# Exploring a nanobody interface with an ester cyclase, swap by swap

Our target was an ester cyclase from Actinomycetes.

Target sequence: MKDLSWAKAYIETFASGSSGVLAHWADRDDIVHEDPVLGQRSTKRSDVAATFDIYANSDRTNGVGIHTFRADEFFGDERCGVTHWTWVAEDCAEFLGMPTNGKTLTTTGVSVDIFDEQGLIVRELAYWDAVGIAEQLGLPLKKPAQSW

Starting nanobody, numbered sequentially rather than by an antibody scheme: QVQLVESGGGLVQTGGSLRLSCAASGRSLSGYAMGWFRQAPGKEREFVSSINWIGDNTFYANSVKGRFTISRDNAKNTVYLQMNSLKAEDTAVYYCAAQPQFYGVLMDPDGPQYWGQGTQVTVSS

Folding the sequences together gives this model.
Amino acid sequence: MKDLSWAKAYIETFASGSSGVLAHWADRDDIVHEDPVLGQRSTKRSDVAATFDIYANSDRTNGVGIHTFRADEFFGDERCGVTHWTWVAEDCAEFLGMPTNGKTLTTTGVSVDIFDEQGLIVRELAYWDAVGIAEQLGLPLKKPAQSW
Amino acid sequence: QVQLVESGGGLVQTGGSLRLSCAASGRSLSGYAMGWFRQAPGKEREFVSSINWIGDNTFYANSVKGRFTISRDNAKNTVYLQMNSLKAEDTAVYYCAAQPQFYGVLMDPDGPQYWGQGTQVTVSS
Repeated sequence: MKDLSWAKAYIETFASGSSGVLAHWADRDDIVHEDPVLGQRSTKRSDVAATFDIYANSDRTNGVGIHTFRADEFFGDERCGVTHWTWVAEDCAEFLGMPTNGKTLTTTGVSVDIFDEQGLIVRELAYWDAVGIAEQLGLPLKKPAQSW
Repeated sequence: QVQLVESGGGLVQTGGSLRLSCAASGRSLSGYAMGWFRQAPGKEREFVSSINWIGDNTFYANSVKGRFTISRDNAKNTVYLQMNSLKAEDTAVYYCAAQPQFYGVLMDPDGPQYWGQGTQVTVSS
């Protein structure tokens, strides 16, 4: 059954590294993991796994940070689900090339998951509040591209 | 504190190939999107290609699609541009560029934080 308990169980695998995460993903050559905010698109299981590697870090001293997700809400069914989550990062030296200056970062986002008939993920699409991160970091905000 | 140094430019005949490299020093660029721009004499600097921080997503100007391939090796702190089927119109100074991944992989000339000094590519008939 796809519900909030499923979303929590999936998110808990992020801390155990790529084998835990990939247990929820279909073993197919047509999978997709996207983060359009960052222009990210992974179509191989190894690339999907690499996207999650930083969330398995438990070392507070190496600048990678301690990243946690909390599943707040879930909507959908066995074909498609949307998880609304909160993310927190502590002890990061940088976030995606931007210095944190020691700040704890938080944002919210959604992940859309498409499942196969065995309930495994074939596609995941993530959106999150990058403007909120820019404000926390004290960065100038840029307007969206005019031509969309 | 980042220095980008391009290499691999030169003179080549139409239809030929070149491989450009961009080596970064001073810090790791694993948190950065990387790109290539070019500037022909009397022209504005134009986007050629970019690649996101982990290397799993790439973008190309329409004029180079199918002929150029961008790649990166984060362990070597290096970005590459493989240029095949070169045309006279590809003659330009090619610049490597780096932009924090936070700002995404799509680049305009105002976006990148770091630039290389450029390497000349000349395509002759």

All the structures and binding effects here were predicted, not measured, and may be mistaken.

## 1. Q101E

We began in the binder's CDR3 loop with Q101E. Gln101 hydrogen-bonded to the backbone of target Leu38 and rested against target Leu96, with which it also shared a backbone hydrogen bond.

The modelled interface deteriorated sharply, and the swap was dropped. The mutant could not be placed reliably, so we had no new contacts to inspect. Glutamate has glutamine's shape but is charged and lacks its side-chain donor, which probably cost it the bond to Leu38.

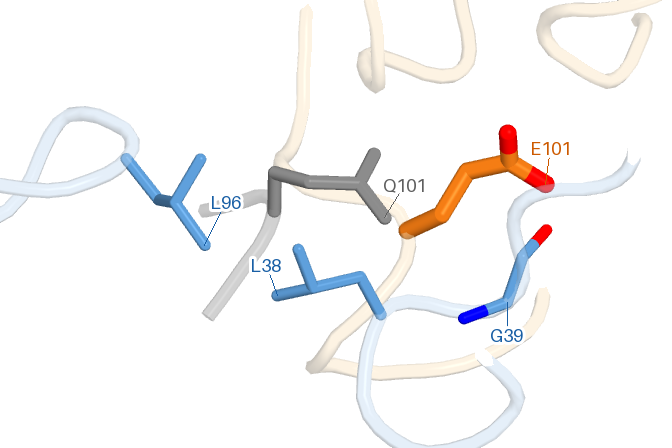
Q101E, with the old side chain in gray, the new one in orange, and target Leu38, Gly39 and Leu96 in blue. Only one of the repeated predictions is pictured each time, with dashes for its possible hydrogen bonds; only those that persist from model to model count as bonds in the text.

## 2. N57D

Over in CDR2, N57D replaced an asparagine that hydrogen-bonded to the backbone of target Gly39.

This mutant came out far behind the parent sequence, our best design so far, and the prediction gave it no trustworthy pose. A backbone carbonyl needs a donor, so trading an amide for a carboxylate may have turned an attraction into a repulsion.

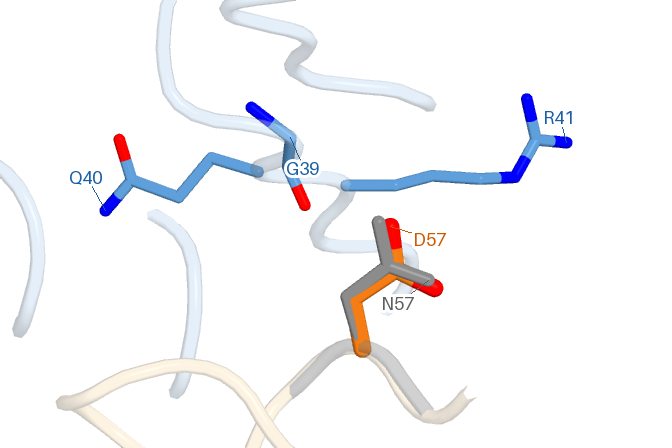
N57D, laid onto the parent sequence's pose, beside target Gly39, Gln40 and Arg41.

## 3. N57L

With N57L, the same asparagine, partner to the backbone of target Gly39, became a hydrophobic residue of similar size.

The mutant was inferior by the score, so Asn57 stayed. Leucine lay against target Gly39 and Gln40, and binder Trp53 gained a hydrogen bond to Gln40. Apparently this did not repay the lost backbone bond, which neither leucine nor aspartate could donate.

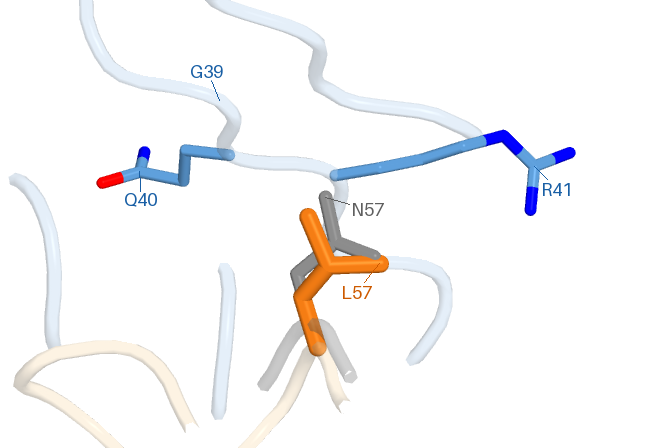
N57L next to target Gly39, Gln40 and Arg41.

## 4. G111Y

Back in CDR3, G111Y put an aromatic ring where a glycine had only grazed target Lys142.

The modelled interface improved, and this mutant became the parent sequence. Tyr111 settled against Lys142. An aromatic face can pair well with lysine's long, positively tipped side chain, which was one possible explanation; replacing a flexible glycine might also have steadied the loop.

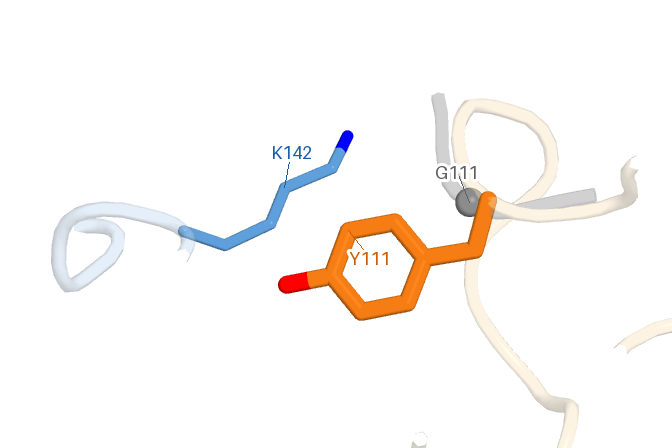
G111Y alongside target Lys142.

## 5. D56N

Next came D56N in CDR2. Binder Asp56 hydrogen-bonded to target Gln40 and Ser42 and pressed against Ser42 and Asp47, bringing negative charges close together.

The mutant came out ahead in the prediction, and the swap was carried forward with G111Y. Asn56 kept the Ser42 bond and the Asp47 contact, and bonded to the backbone of target Arg41 in place of Gln40. Binder Trp53 also gained contact with target Ile54. Most likely, the amide relieved repulsion while remaining polar enough for this site.

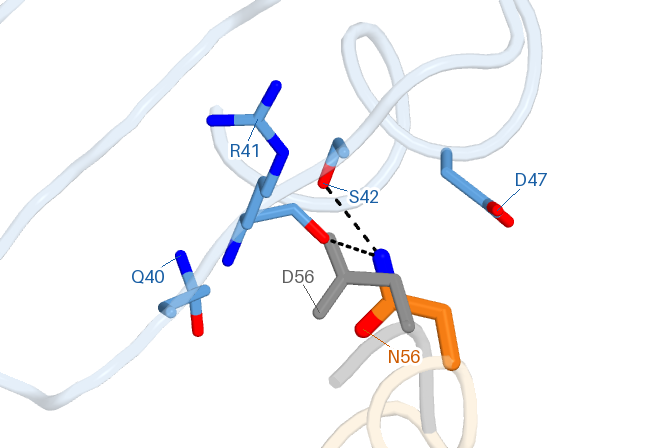
D56N among target Gln40, Arg41, Ser42 and Asp47.

## 6. R27L

In CDR1, binder Arg27 formed a salt bridge with target Glu94. R27L put an uncharged side chain there.

The prediction hardly moved, and the parent sequence stood. Leu27 made no lasting contact with the target, so the bridge seemed to be worth little, as is common when water competes for the charges.

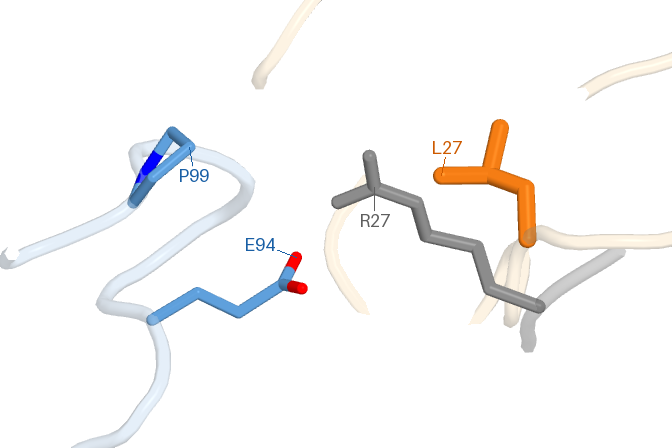
R27L with target Glu94 and Pro99.

## 7. R27K

What about a different positive residue? R27K exchanged the arginine paired with target Glu94 for lysine.

This mutant was about level by the score, and Arg27 remained. Lys27 preserved the salt bridge, while binder Asn57 picked up contact with target Gln40. With similar results whether the bridge was present or absent, the position looked tolerant.

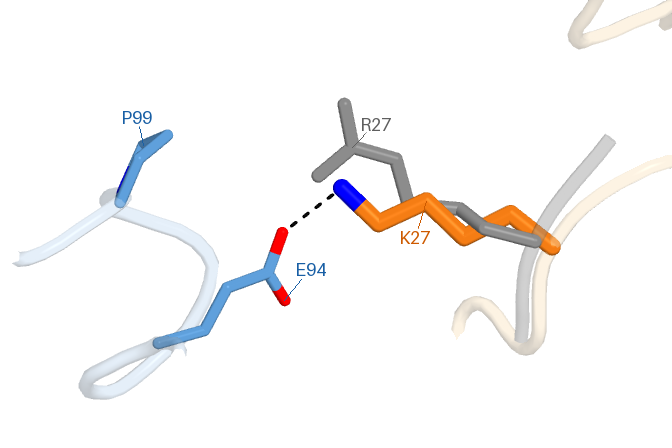
R27K with target Glu94 and Pro99.

## 8. F102L

F102L took us to a hydrophobic pocket. Binder Phe102, in CDR3, nestled among target Phe95, Leu96, Met98, Trp128, Ala130, Ile133 and Ala134, and its backbone hydrogen-bonded to that of Leu96.

The swap was expected to hurt and was not kept. Leucine reached only Leu96, Trp128 and Ile133, the backbone bond disappeared, and binder Trp53 lost touch with target Ile54. The smaller side chain presumably left the pocket underfilled.

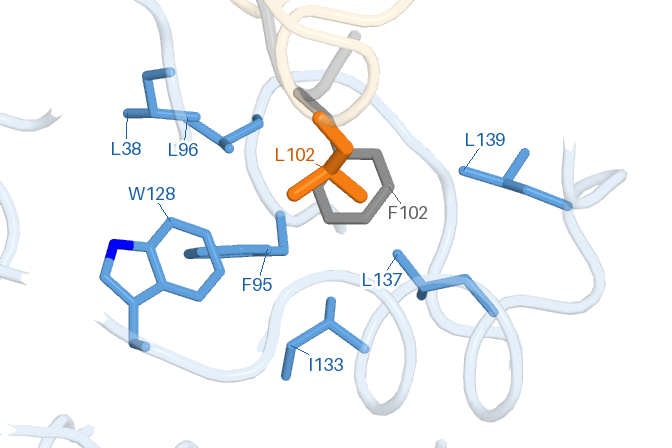
F102L amid target Leu38, Phe95, Leu96, Trp128, Ile133, Leu137 and Leu139.

## 9. W53G

In CDR2, Trp53 hydrogen-bonded to target Gln40 and leaned on target Ile54 and Leu96. W53G exchanged it for glycine.

By the score, the mutant was far inferior, so the tryptophan stayed. Gly53 held no stable contact. Binder Asn52 and Gln101 now bonded to target Gln40, and binder Asn56 to target Asp47, but Gln101 let go of the target's Leu38 backbone. The rearranged polar bonds apparently could not replace the indole's broad surface.

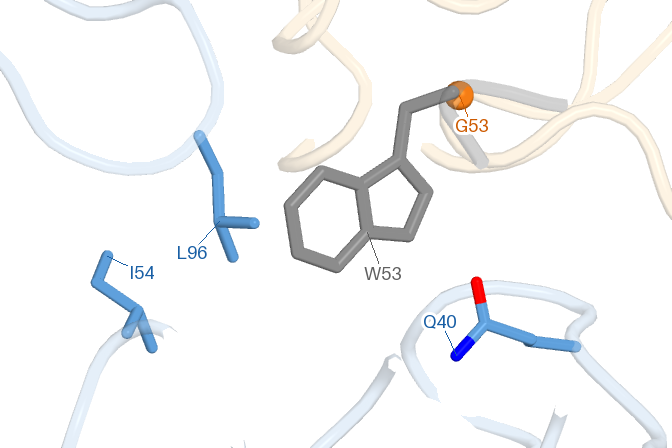
W53G facing target Gln40, Ile54 and Leu96.

## 10. D110M

D110M changed a CDR3 aspartate that just brushed target Lys142.

The modelled interface was essentially no better or worse, and the parent sequence was retained. Met110 found no steady partner, and binder Tyr111 came away from Lys142. That loss carried no evident cost, which made me doubt that the lysine contact alone explained the tyrosine's benefit.

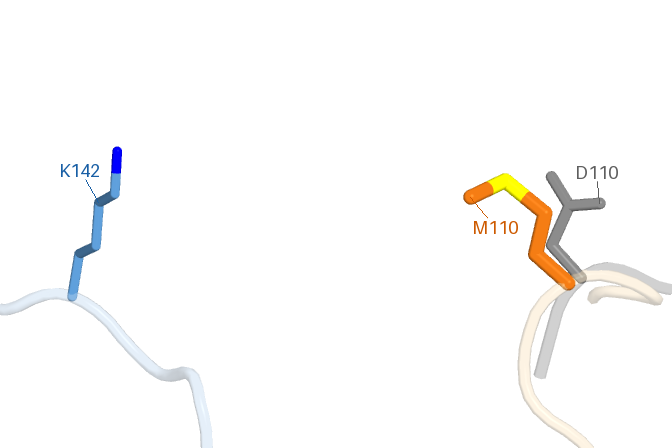
D110M shown with target Lys142.

## 11. Q101V

Q101V placed a short, branched side chain where binder Gln101 hydrogen-bonded to the backbones of target Leu38 and Leu96.

The mutant fell behind in the prediction and was set aside. Valine touched both leucines and kept the main-chain bond to Leu96, but lost the bond to Leu38. Binder Trp53 shifted its packing from target Ile54 and Leu96 to Gln40, binder Tyr32 left target Gly97, and binder Asn56 gained a bond to target Asp47. Together with Q101E, this suggested that the position needed a side-chain donor.

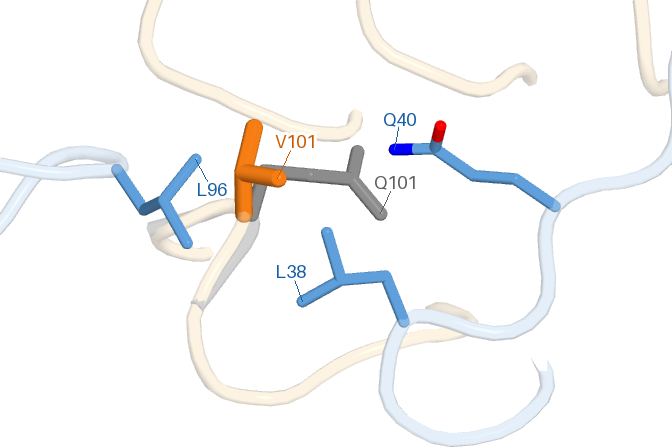
Q101V beside target Leu38, Gln40 and Leu96.

## 12. F102M

We returned to binder Phe102 with F102M, putting a flexible chain where the ring met target Phe95, Leu96, Met98, Trp128, Ala130, Ile133 and Ala134.

The modelled interface deteriorated, leaving the parent sequence in place. Methionine held the backbone bond to Leu96 and much of the packing, though it no longer packed against Leu96 or Ala134. As with leucine, being hydrophobic seemed insufficient without a broad, rigid ring.

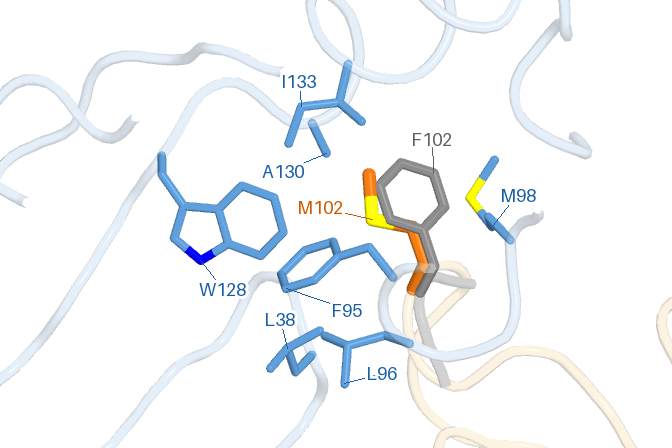
F102M amid target Leu38, Phe95, Leu96, Met98, Trp128, Ala130 and Ile133.

## 13. N52K

Binder Asn52, in CDR2, made only glancing contact with target Gln40. N52K gave it a longer, positive side chain.

This swap was expected to hurt badly and was discarded. Lys52 bonded to the backbone of target Gly39, and the nanobody shifted. Binder Tyr32 gained a bond to target Glu94, and the binder's own Ile54 reached target Gln40 and Asp47, but binder Trp53 lost its hold on target Gln40, Ile54 and Leu96. Making room for lysine probably displaced the tryptophan.

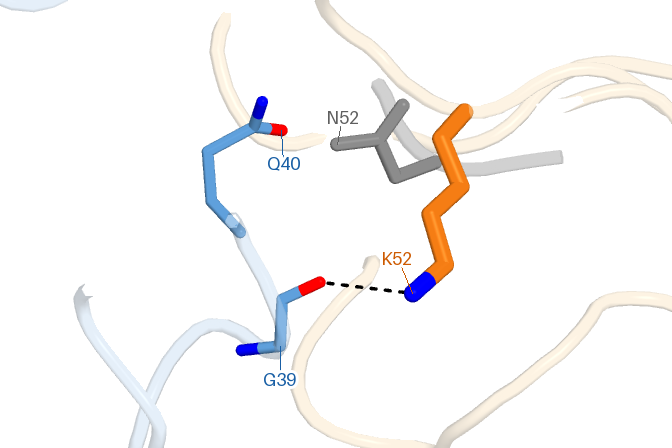
N52K near target Gly39 and Gln40.

## 14. F102Y

F102Y added a hydroxyl to the binder ring lodged between the target's Phe95 to Met98 loop and its Trp128 to Ala134 stretch.

The prediction was roughly a tie, so Phe102 stayed. Tyrosine retained the backbone bond to target Leu96 and all the packing except with Ala134, and it added a hydrogen bond to the backbone of target Ala130. This supported a preference for an aromatic ring, with no clear reward for the extra bond.

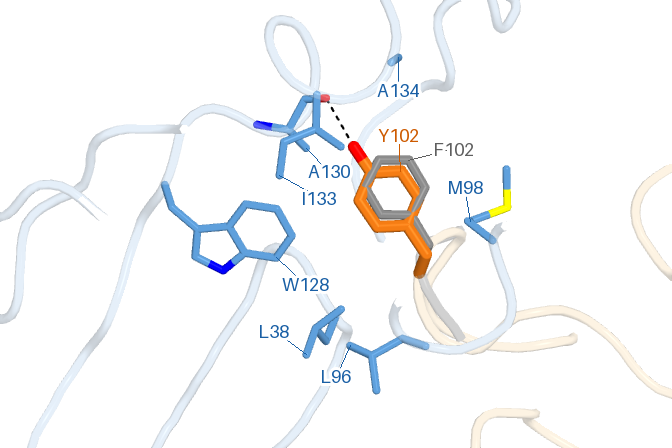
F102Y amid target Leu38, Leu96, Met98, Trp128, Ala130, Ile133 and Ala134.

## 15. Y111Q

With Y111Q, the binder tyrosine lying against target Lys142 became glutamine.

The score rated this mutant inferior, and Tyr111 was kept. Gln111 had no persistent target contact, and binder Val105 lost contact with target Gly39, although binder Asn57 gained contact with target Gln40. Tyrosine had now outperformed both glycine and glutamine, perhaps partly because its bulk helped position CDR3.

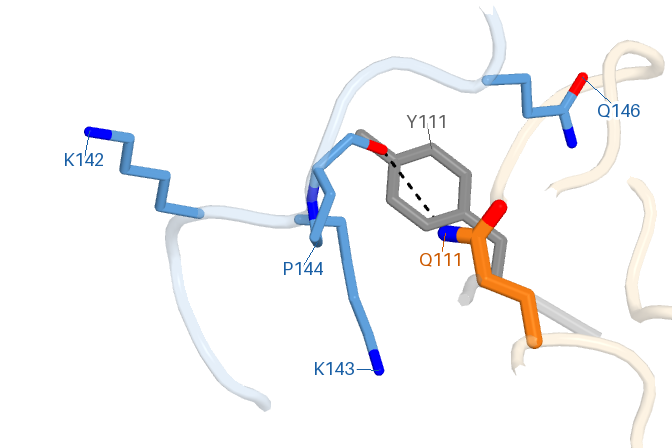
Y111Q with target Lys142, Lys143, Pro144 and Gln146.

## 16. G31Q

G31Q introduced a side chain in CDR1, where Gly31 shared a main-chain hydrogen bond with target Gly97.

The mutant was superior by the score and became the parent sequence, with D56N and G111Y still in place. Gln31 lay against target Glu94 and Leu96 and hydrogen-bonded to the backbones of Leu96 and Gly97. Binder Asn57 also gained contact with target Gln40. The benefit plausibly came from glutamine having the reach and polarity to engage more of this target loop.

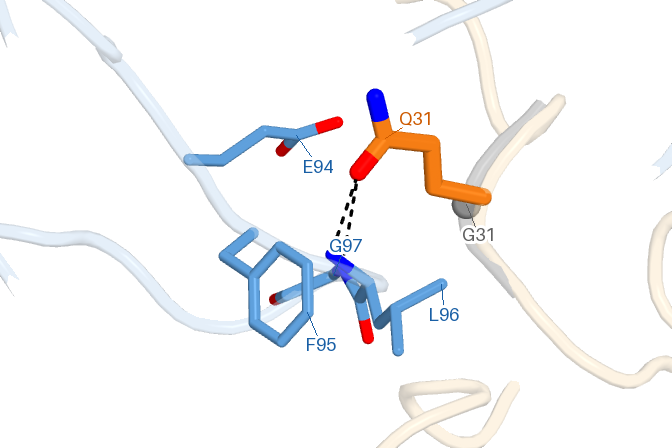
G31Q along target Glu94, Phe95, Leu96 and Gly97.

## 17. Y103R

In CDR3, Tyr103 rested on target Met98. Y103R replaced it with arginine.

The mutant came out behind in the prediction and was not adopted. Arg103 still touched Met98, but its positive charge sat near target Lys142. Elsewhere, binder Phe102 gained contact with target Leu139, and binder Asn57 stopped packing against target Arg41. Repulsion from the lysine was the likeliest cause.

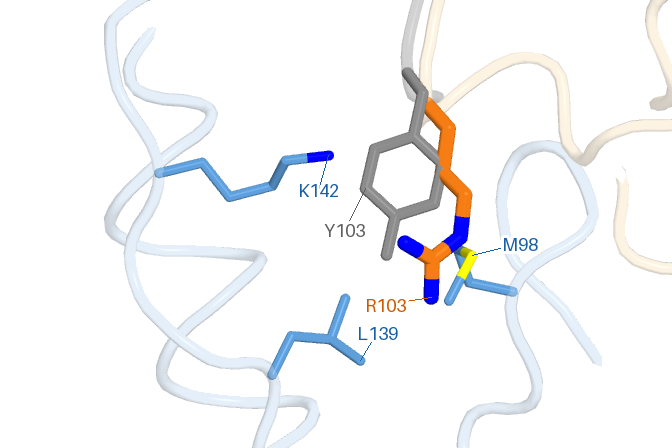
Y103R near target Met98, Leu139 and Lys142.

## 18. Y103W

Y103W exchanged that same binder tyrosine, the neighbor of target Met98, for a larger aromatic residue.

The swap was expected neither to help nor to hurt appreciably, and Tyr103 remained. Tryptophan kept the Met98 contact and extended to target Leu139. The site seemed to accept either neutral ring, with little to gain from the added surface.

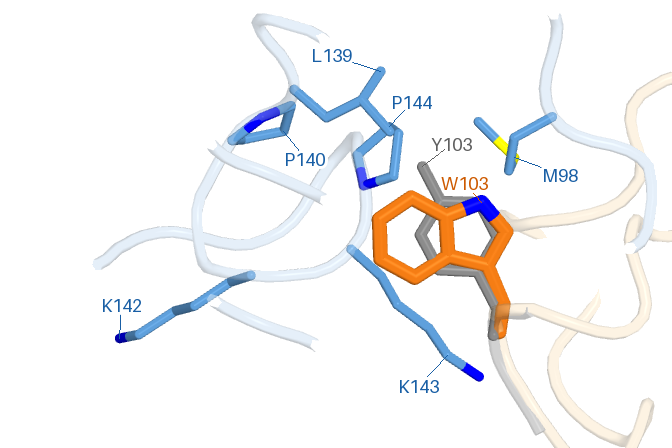
Y103W with target Met98, Leu139, Pro140, Lys142, Lys143 and Pro144.

## The resulting design and its lessons

The best design overall carried G31Q/D56N/G111Y. It came out far ahead of the starting nanobody in the prediction, and its interface was modelled with confidence.

Final sequence: QVQLVESGGGLVQTGGSLRLSCAASGRSLSQYAMGWFRQAPGKEREFVSSINWIGNNTFYANSVKGRFTISRDNAKNTVYLQMNSLKAEDTAVYYCAAQPQFYGVLMDPDYPQYWGQGTQVTVSS

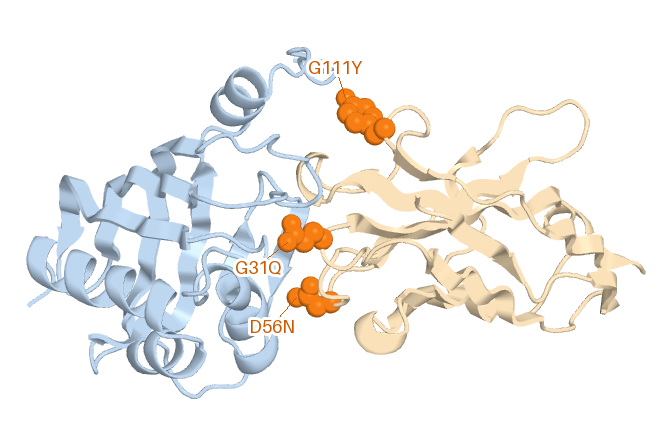
The whole final complex, with the target in pale blue, the binder in pale orange and the G31Q/D56N/G111Y side chains as orange spheres.

So what did this target want from a binder? The predictions favored aromatic anchors: phenylalanine or tyrosine at binder position 102, filling the hydrophobic pocket, and tryptophan at 53, spanning target Gln40, Ile54 and Leu96. Around these, they favored neutral amides that could bond to the target's backbone, namely glutamine at binder positions 31 and 101 and asparagine at 56 and 57. They also preferred a neutral aromatic at 103 and tyrosine at 111, although Tyr111 had no steady target contact in the final model and its role remained uncertain.

Binder positions 27 and 110 tolerated the swaps tried. The predictions argued against acidic residues at 56, 57 and 101, hydrophobic replacements for the amides at 57 and 101, positive residues at 52 and 103, and giving up the rings at 53, 102 and 111.